# Mutating a nanobody against Cas2

The nanobody covers a mostly helical face of the CRISPR-associated endonuclease Cas2 from Acidithiobacillaceae, where a patch of leucine and phenylalanine is bordered by polar and charged residues, many of them arginines. All structures and binding outcomes here are computed, not measured.

Target sequence: MSRLWMICYDINDSRRRRAIEQELQRYGDRVQKSVFECLLNPEQLRALRTNLLLFLDQEHDSIRYYPLCKRCQDKVCWQGIGNRPDTAEWHIM

Starting nanobody: QVQLQESGGGLVQAGGSLRLSCAASGSIGSIDFMGWYRQAPGKEREQVAGILPGGRTWYADSVKGRFTISRDNDTVYLQMNSLKPEDTAVYYCAAASVGGFDIDLDLDYWGQGTQVTVSS

The predicted pose of the binder on its target:
Amino acid sequence: MSRLWMICYDINDSRRRRAIEQELQRYGDRVQKSVFECLLNPEQLRALRTNLLLFLDQEHDSIRYYPLCKRCQDKVCWQGIGNRPDTAEWHIM
Amino acid sequence: QVQLQESGGGLVQAGGSLRLSCAASGSIGSIDFMGWYRQAPGKEREQVAGILPGGRTWYADSVKGRFTISRDNDTVYLQMNSLKPEDTAVYYCAAASVGGFDIDLDLDYWGQGTQVTVSS
């Protein structure tokens, strides 16, 4: 079962940050400078977290993973530039 | 509980080589990440190289082409060639596992460190 994850990060080195962002882009969309929204099943989440360990400096960097339930996804609000979270499985038929 | 035991450090002249080893022991689930960090006097600890179970690797720019990380089960190695005085540091083995609710952003396990000194 896939869920939308909001993934926020603070990476203190531009090269590590770019590597982490490239991984995140494989799974989702950047919605703010340091925030991605990724639709992930449990296996994809584990794979992503494992791959990010390769680039993450545990002493200087941080990543936070916030799961959004389906009800919460529909209630996401934004101001300024932005769009509704993209949950590719959420297409109107 | 996991313990990491490093070996292979020492004194070497510039241009020389050293091979570091680190073995993980104890009550382990699967180890996902293994890698090496280093800390030179007066500097912050920096990541040197890392490796995942599937063999995917990463290297800091300062060591790329000179250092090679490899892994055999729960033992990780760092082959250090063409050593420079700026490689002088305490080298730490690190390991991490991805768990559901218990992952943390700090590495789960650290070795005691092994001194590498490169003389000119």

Numbering is sequential along each chain, not by an antibody scheme. Target residues are marked "Cas2"; all others, and all mutations, belong to the binder. Each candidate is made from the best design so far, initially the starting nanobody, and compared with it.

## Candidate 1

S30I, W58R, I103P and L105R span all three CDRs. Ser30 grazes Cas2 Arg46, Trp58 lies on Cas2 Leu54 and Phe55, Ile103 meets Cas2 Arg49, and Leu105 has no lasting contact.

The predicted effect on binding is about nil, and the mutations are dropped. Arg58 keeps the packing, perhaps through its aliphatic stem, while Pro103 leaves the target and some framework packing is lost.

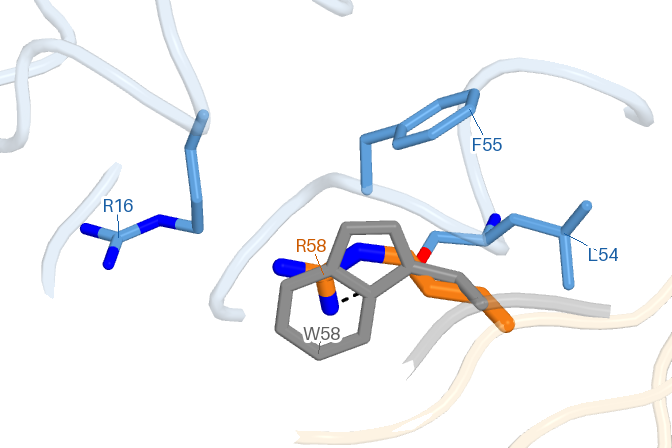
W58R beside Cas2 Arg16, Leu54 and Phe55, with the old side chain gray, the new one orange and target residues blue. Here and below, any dashes link polar atoms that lie close in one sampled model; the text follows the consensus of the predictions, so the two can differ.

## Candidate 2

D32R reverses a CDR1 charge that pairs with Cas2 Arg46, and I103T changes a CDR3 contact with Cas2 Arg49.

Think of the pair as a large downgrade to predicted binding. No reliable pose emerges. Repulsion between Arg32 and Cas2 Arg46 is plausible, though I103T may contribute.

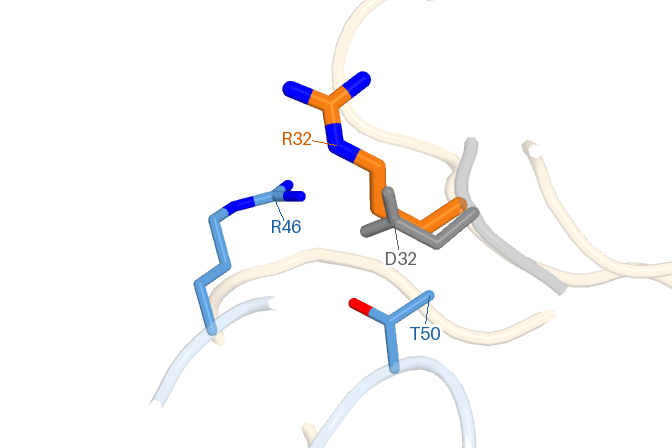
D32R overlaid on the earlier pose, near Cas2 Arg46 and Thr50.

## Candidate 3

V98Y and G99W enlarge adjacent CDR3 residues. Val98 nestles against Cas2 Arg49, Thr50 and Leu53, while Gly99 skims that arginine.

Following these mutations, the nanobody is expected to bind far less tightly. Its placement is uncertain; two aromatic side chains may not fit so near the helix.

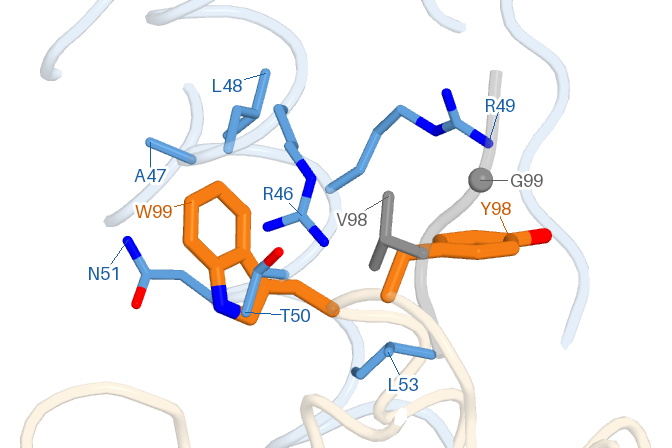
V98Y and G99W overlaid on the earlier pose, near Cas2 Arg49, Thr50 and Leu53.

## Candidate 4

Y59V replaces a CDR2 tyrosine that brushes Cas2 Arg15, and G99D puts an acid near Cas2 Arg49.

Afterward, the binder shows a loss in predicted affinity. It has no dependable pose, and the faint original contacts do not explain the loss.

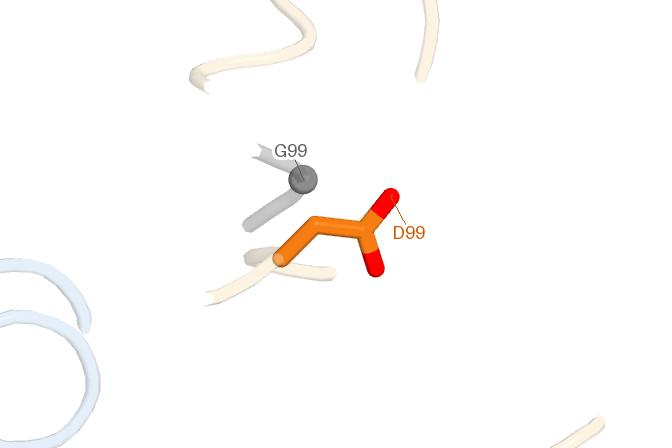
G99D, with no target residue close enough to draw.

## Candidate 5

L52Q and Y59E both alter CDR2. Leu52 rests on Cas2 Thr50, Asn51 and Leu54, whereas Tyr59 only just reaches Cas2 Arg15.

Once they are introduced, the nanobody becomes a much weaker binder in the model. The new contacts are unresolved, but losing leucine's nonpolar cover is a possible cause.

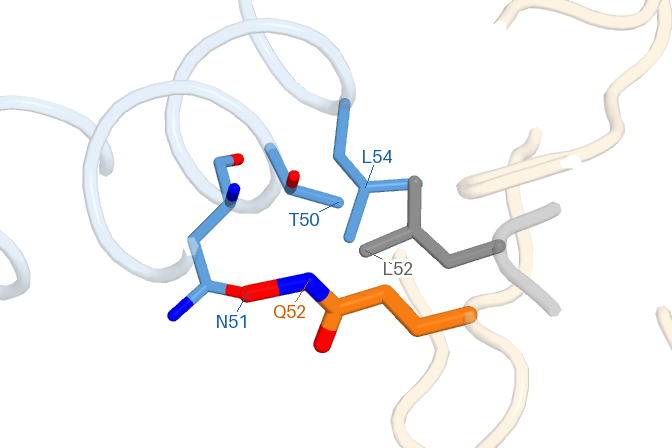
L52Q beside Cas2 Thr50, Asn51 and Leu54.

## Candidate 6

Y59S, V98I, I103M and D104R come together. Val98 and Ile103 both lean on Cas2 Arg49, while Tyr59 and Asp104 make little or no contact.

The computed effect on binding is unfavorable, with no trustworthy pose. Isoleucine may crowd the valine's site, but its effect cannot be separated from the rest.

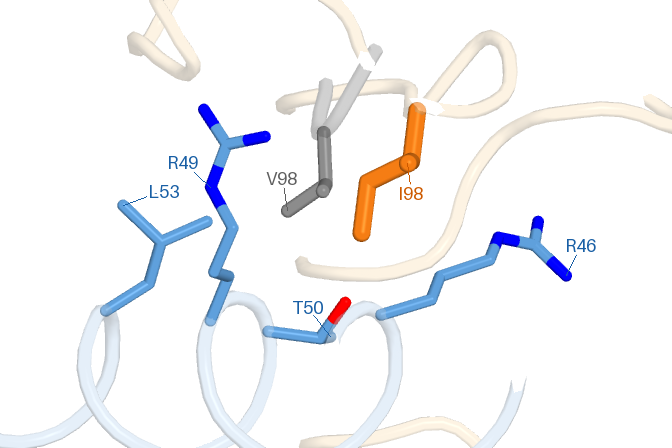
V98I beside Cas2 Arg46, Arg49, Thr50 and Leu53.

## Candidate 7

W58N shrinks the CDR2 residue covering Cas2 Leu54 and Phe55, and L105R changes a CDR3 residue with no stable partner.

Think of these as an upgrade to predicted binding; both are carried forward. Asn58 retains the packing and adds a hydrogen bond to the backbone of Cas2 Leu54, while Arg105 stays unengaged. The new bond is a plausible reason, although neither mutation is tested alone.

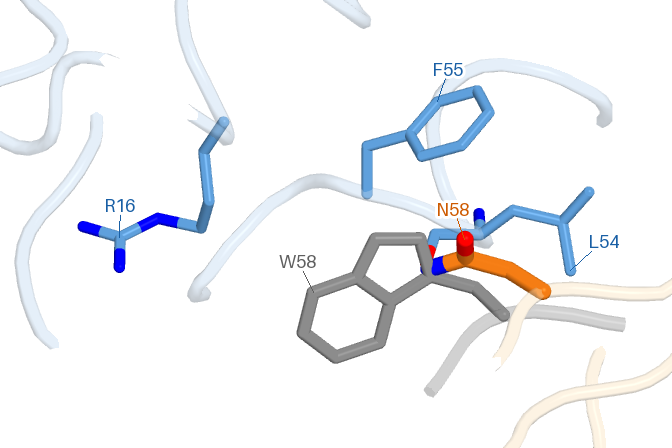
W58N beside Cas2 Arg16, Leu54 and Phe55.

## Candidate 8

G50R in CDR2 joins S97L, V98T and D106V in CDR3. Gly50 and Ser97 lightly touch Cas2 Leu54 and Leu53 respectively, Val98 sits against the same helix, and Asp106 now forms a salt bridge with Cas2 Arg49.

Following these changes, binding is predicted to be far looser, and the pose is uncertain. Crowding, lost nonpolar contact and the missing charge could each contribute.

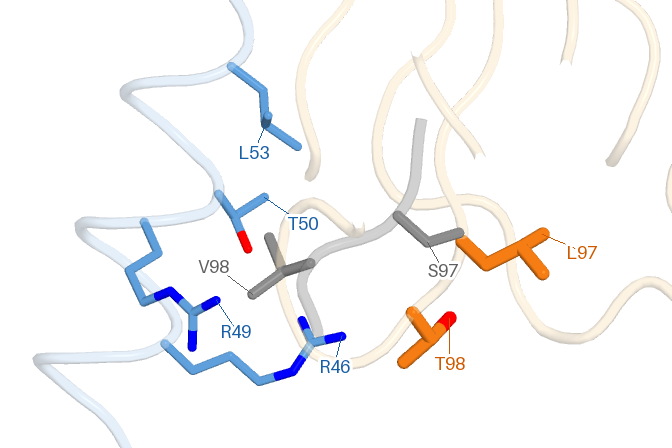
V98T and S97L overlaid on the earlier pose, near Cas2 Arg49, Thr50 and Leu53.

## Candidate 9

G50H, L52F and S97D enlarge residues facing Cas2 Leu53 or Leu54, and F101S removes a CDR3 ring lying against Cas2 Trp5.

After these mutations, computed affinity falls steeply. The model cannot place the binder reliably, possibly because the added bulk holds it off the helix.

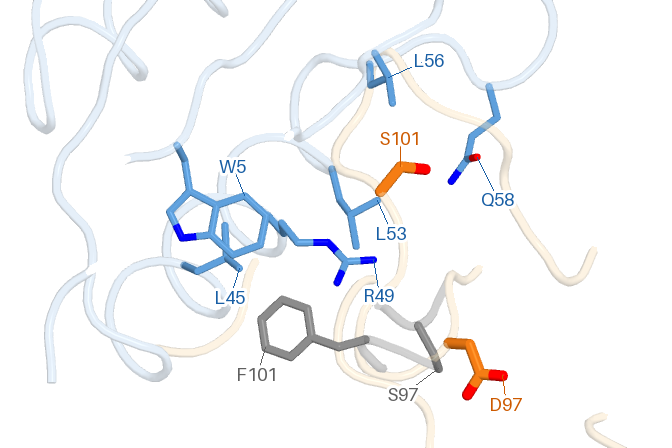
F101S and S97D overlaid on the earlier pose, near Cas2 Trp5, Leu45 and Leu53.

## Candidate 10

G99N and D106N place amides by Cas2 Arg49, which Gly99 grazes and Asp106 holds in a salt bridge.

With both introduced, predicted binding is neither clearly tighter nor weaker, and neither is kept. Asn99 still just reaches the arginine, and Asn106 hydrogen-bonds to it, suggesting that a neutral partner can stand in for the acid.

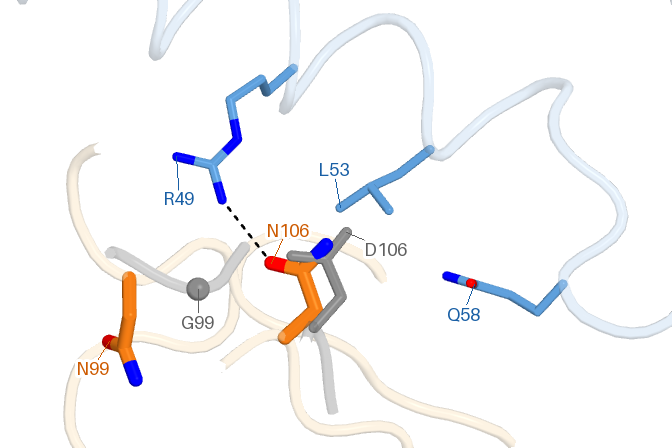
D106N and G99N beside Cas2 Arg49, Leu53 and Gln58.

## Candidate 11

I51P changes a CDR2 residue in faint contact with Cas2 Leu54, and F101M replaces the ring against Cas2 Trp5.

The predicted effect is strongly unfavorable, and no pose is convincing. Proline may distort the backbone leading into CDR2, and losing the ring may also matter.

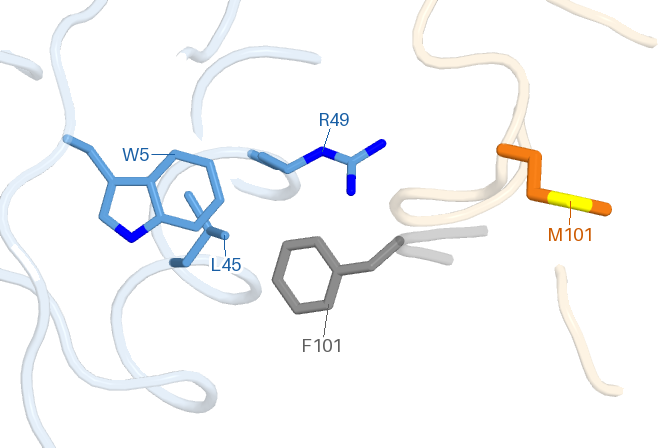
F101M overlaid on the earlier pose, near Cas2 Trp5, Leu45 and Arg49.

## Candidate 12

N58F replaces the amide bonded to the Cas2 Leu54 backbone, and D106Q neutralizes the partner of Cas2 Arg49.

Consider this a downgrade to modelled binding. Phe58 spreads over Cas2 Arg15, Arg16, Leu54 and Phe55, Gln106 meets Cas2 Leu53, and Tyr59 gains a backbone hydrogen bond with Cas2 Arg15. These additions apparently fail to repay the lost hydrogen bond and salt bridge.

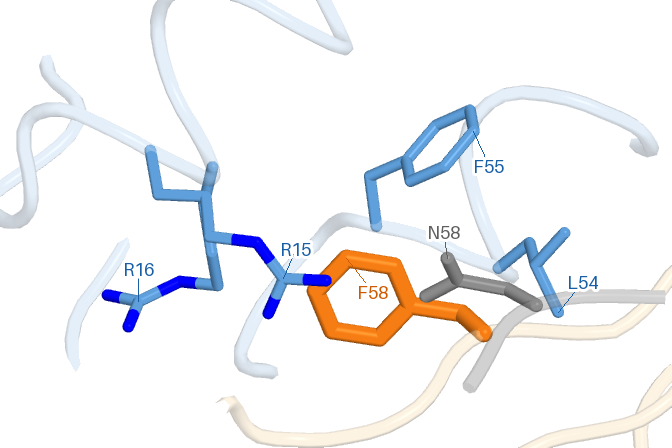
N58F beside Cas2 Arg15, Arg16, Leu54 and Phe55.

## Candidate 13

F33V shortens the CDR1 side chain spanning Cas2 Leu53 and Leu54, and S97T alters a marginal contact with the first of those leucines.

Following the pair, the nanobody is expected to bind much less tightly. Val33 reaches only Cas2 Leu53, and Thr97 has no lasting contact. Poorer coverage of the leucines is the likely cost.

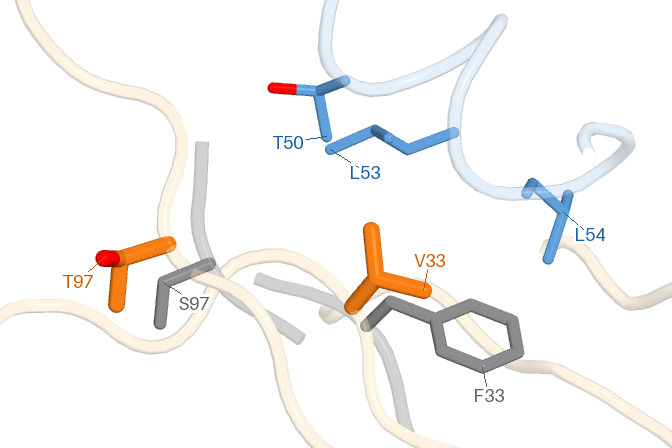
F33V and S97T beside Cas2 Thr50, Leu53 and Leu54.

## Candidate 14

F33M, S97I and V98S change residues around Cas2 Leu53. R56N removes a CDR2 arginine that pairs with Cas2 Glu23, hydrogen-bonds to Cas2 Asn51 and lies across Cas2 Leu54.

The binder then shows a large loss in predicted affinity. With no settled pose, one can only infer that both packing and charge pairing suffer.

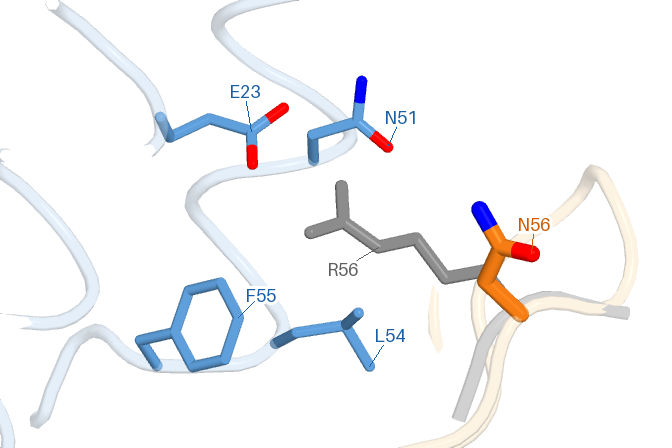
R56N overlaid on the earlier pose, near Cas2 Glu23, Asn51, Leu54 and Phe55.

## Candidate 15

G100E and D108Y alter CDR3, where Gly100 has no regular partner and Asp108 hardly reaches Cas2 Gln58.

Once they are introduced, the nanobody becomes a tighter predicted binder, and both are kept. Tyr108 settles against Cas2 Gln58, and Glu100 brushes Cas2 Arg49. The ring's broader surface may help, as may an acid near that arginine.

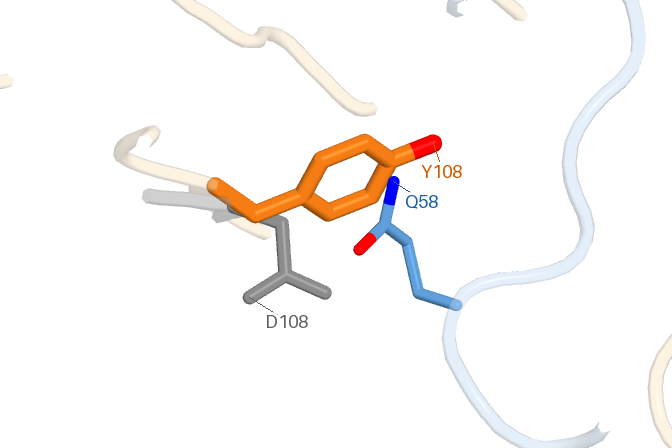
D108Y beside Cas2 Gln58.

## Candidate 16

D32N, R56S, G99H and E100S are combined. Asp32 rests on Cas2 Thr50, Arg56 links Cas2 Glu23, Asn51, Leu54 and Phe55, and Gly99 and Glu100 adjoin Cas2 Arg49.

The computed effect is very unfavorable. Asn32 gains a hydrogen bond to Cas2 Thr50 and Ser100 meets Cas2 Pro42, but Ser56 merely grazes Cas2 Leu54, and framework Gln47 loses its bond to that residue's backbone. Losing the Arg56 network probably outweighs the gains.

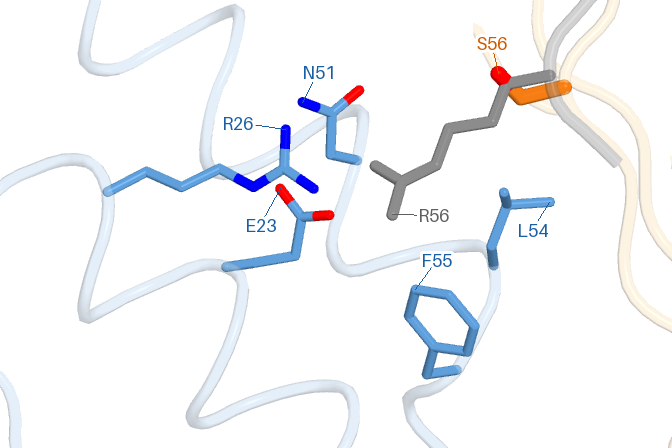
R56S beside Cas2 Glu23, Arg26, Asn51, Leu54 and Phe55.

## Candidate 17

F33Y and V98T each bring a hydroxyl to a nonpolar position touching Cas2 Leu53.

Think of them as a downgrade to predicted binding. Tyr33 keeps its contacts, while Thr98 hydrogen-bonds to Cas2 Arg46 and Thr50 but leaves Cas2 Leu53. Polar groups must shed water to bind, so the new bonds may be worth less than the lost packing.

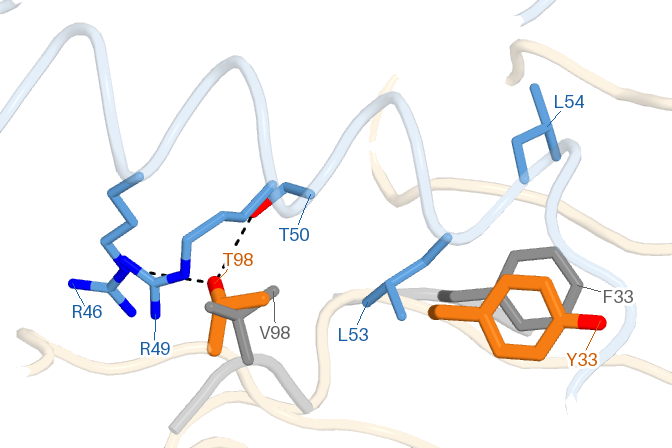
V98T and F33Y beside Cas2 Arg46, Thr50, Leu53 and Leu54.

## Candidate 18

P53I in CDR2, with D104N and L107Y in CDR3, changes residues lacking stable contacts, while Y108W enlarges the ring on Cas2 Gln58.

Following these mutations, the nanobody is predicted to bind more tightly, and all four are retained. Trp108 lies against Cas2 Leu53 and Gln58 and hydrogen-bonds to the latter. Asp106 also reaches Cas2 Leu53, although Phe101 leaves Cas2 Trp5 and Leu45. Fuller cover of Cas2 Leu53 may explain the gain, but the other three mutations, still without contacts, could act through loop shape.

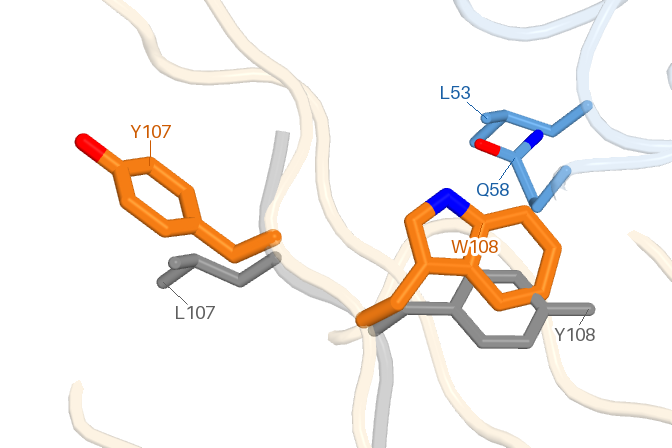
Y108W and L107Y beside Cas2 Leu53 and Gln58.

## Candidate 19

R56S and N58T alter the CDR2 residues over Cas2 Leu54 and Phe55. G99D adds an acid by Cas2 Arg49, and W108F trims the ring spanning Cas2 Leu53 and Gln58.

After these changes, expected affinity drops sharply. Ser56 and Thr58 lose their predecessors' polar bonds and contact with Cas2 Phe55, while Phe108 keeps only its packing against Cas2 Gln58. New contacts with Cas2 Glu59 and a backbone hydrogen bond between Asp99 and Cas2 Arg49 seem insufficient to compensate.

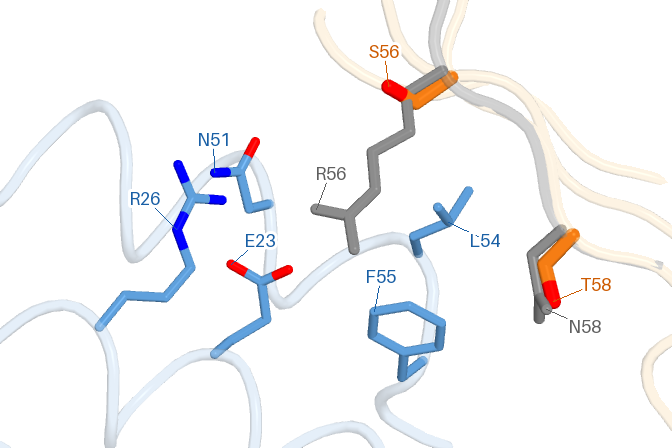
R56S and N58T beside Cas2 Glu23, Asn51, Leu54 and Phe55.

## What the predictions favor

Candidate 18 is the best design overall, with far better predicted binding than the start. It carries P53I, W58N, G100E, D104N, L105R, L107Y and D108W.

Final sequence: QVQLQESGGGLVQAGGSLRLSCAASGSIGSIDFMGWYRQAPGKEREQVAGILIGGRTNYADSVKGRFTISRDNDTVYLQMNSLKPEDTAVYYCAAASVGEFDINRDYWYWGQGTQVTVSS

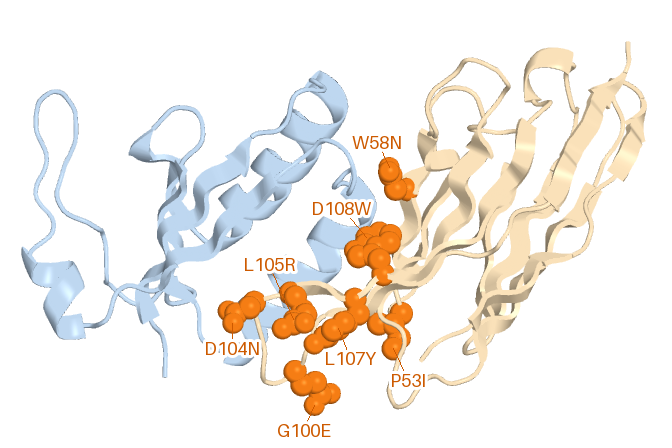
The final complex, with Cas2 pale blue, the binder pale orange and side chains that differ from the start as orange spheres.

Because mutations always come in groups, individual preferences are inferred. The predictions favor close nonpolar cover of Cas2 Leu53 and Leu54 by Phe33, Leu52, Ala96 and Val98. Around these, they favor side chains that both pack and hydrogen-bond: Arg56, which also pairs with Cas2 Glu23, Asn58 at the Cas2 Leu54 backbone, and Trp108 at Cas2 Gln58. Asp32 and Asp106 suit Cas2 Arg46 and Arg49, though asparagine appears tolerated at binder position 106.

The predictions disfavor designs that shorten Phe33 or Arg56, make Leu52 or Val98 larger or more polar, crowd Gly50 and Ser97, or put a positive charge opposite Cas2 Arg46. Extra contacts elsewhere do not appear to make up for disturbing this core.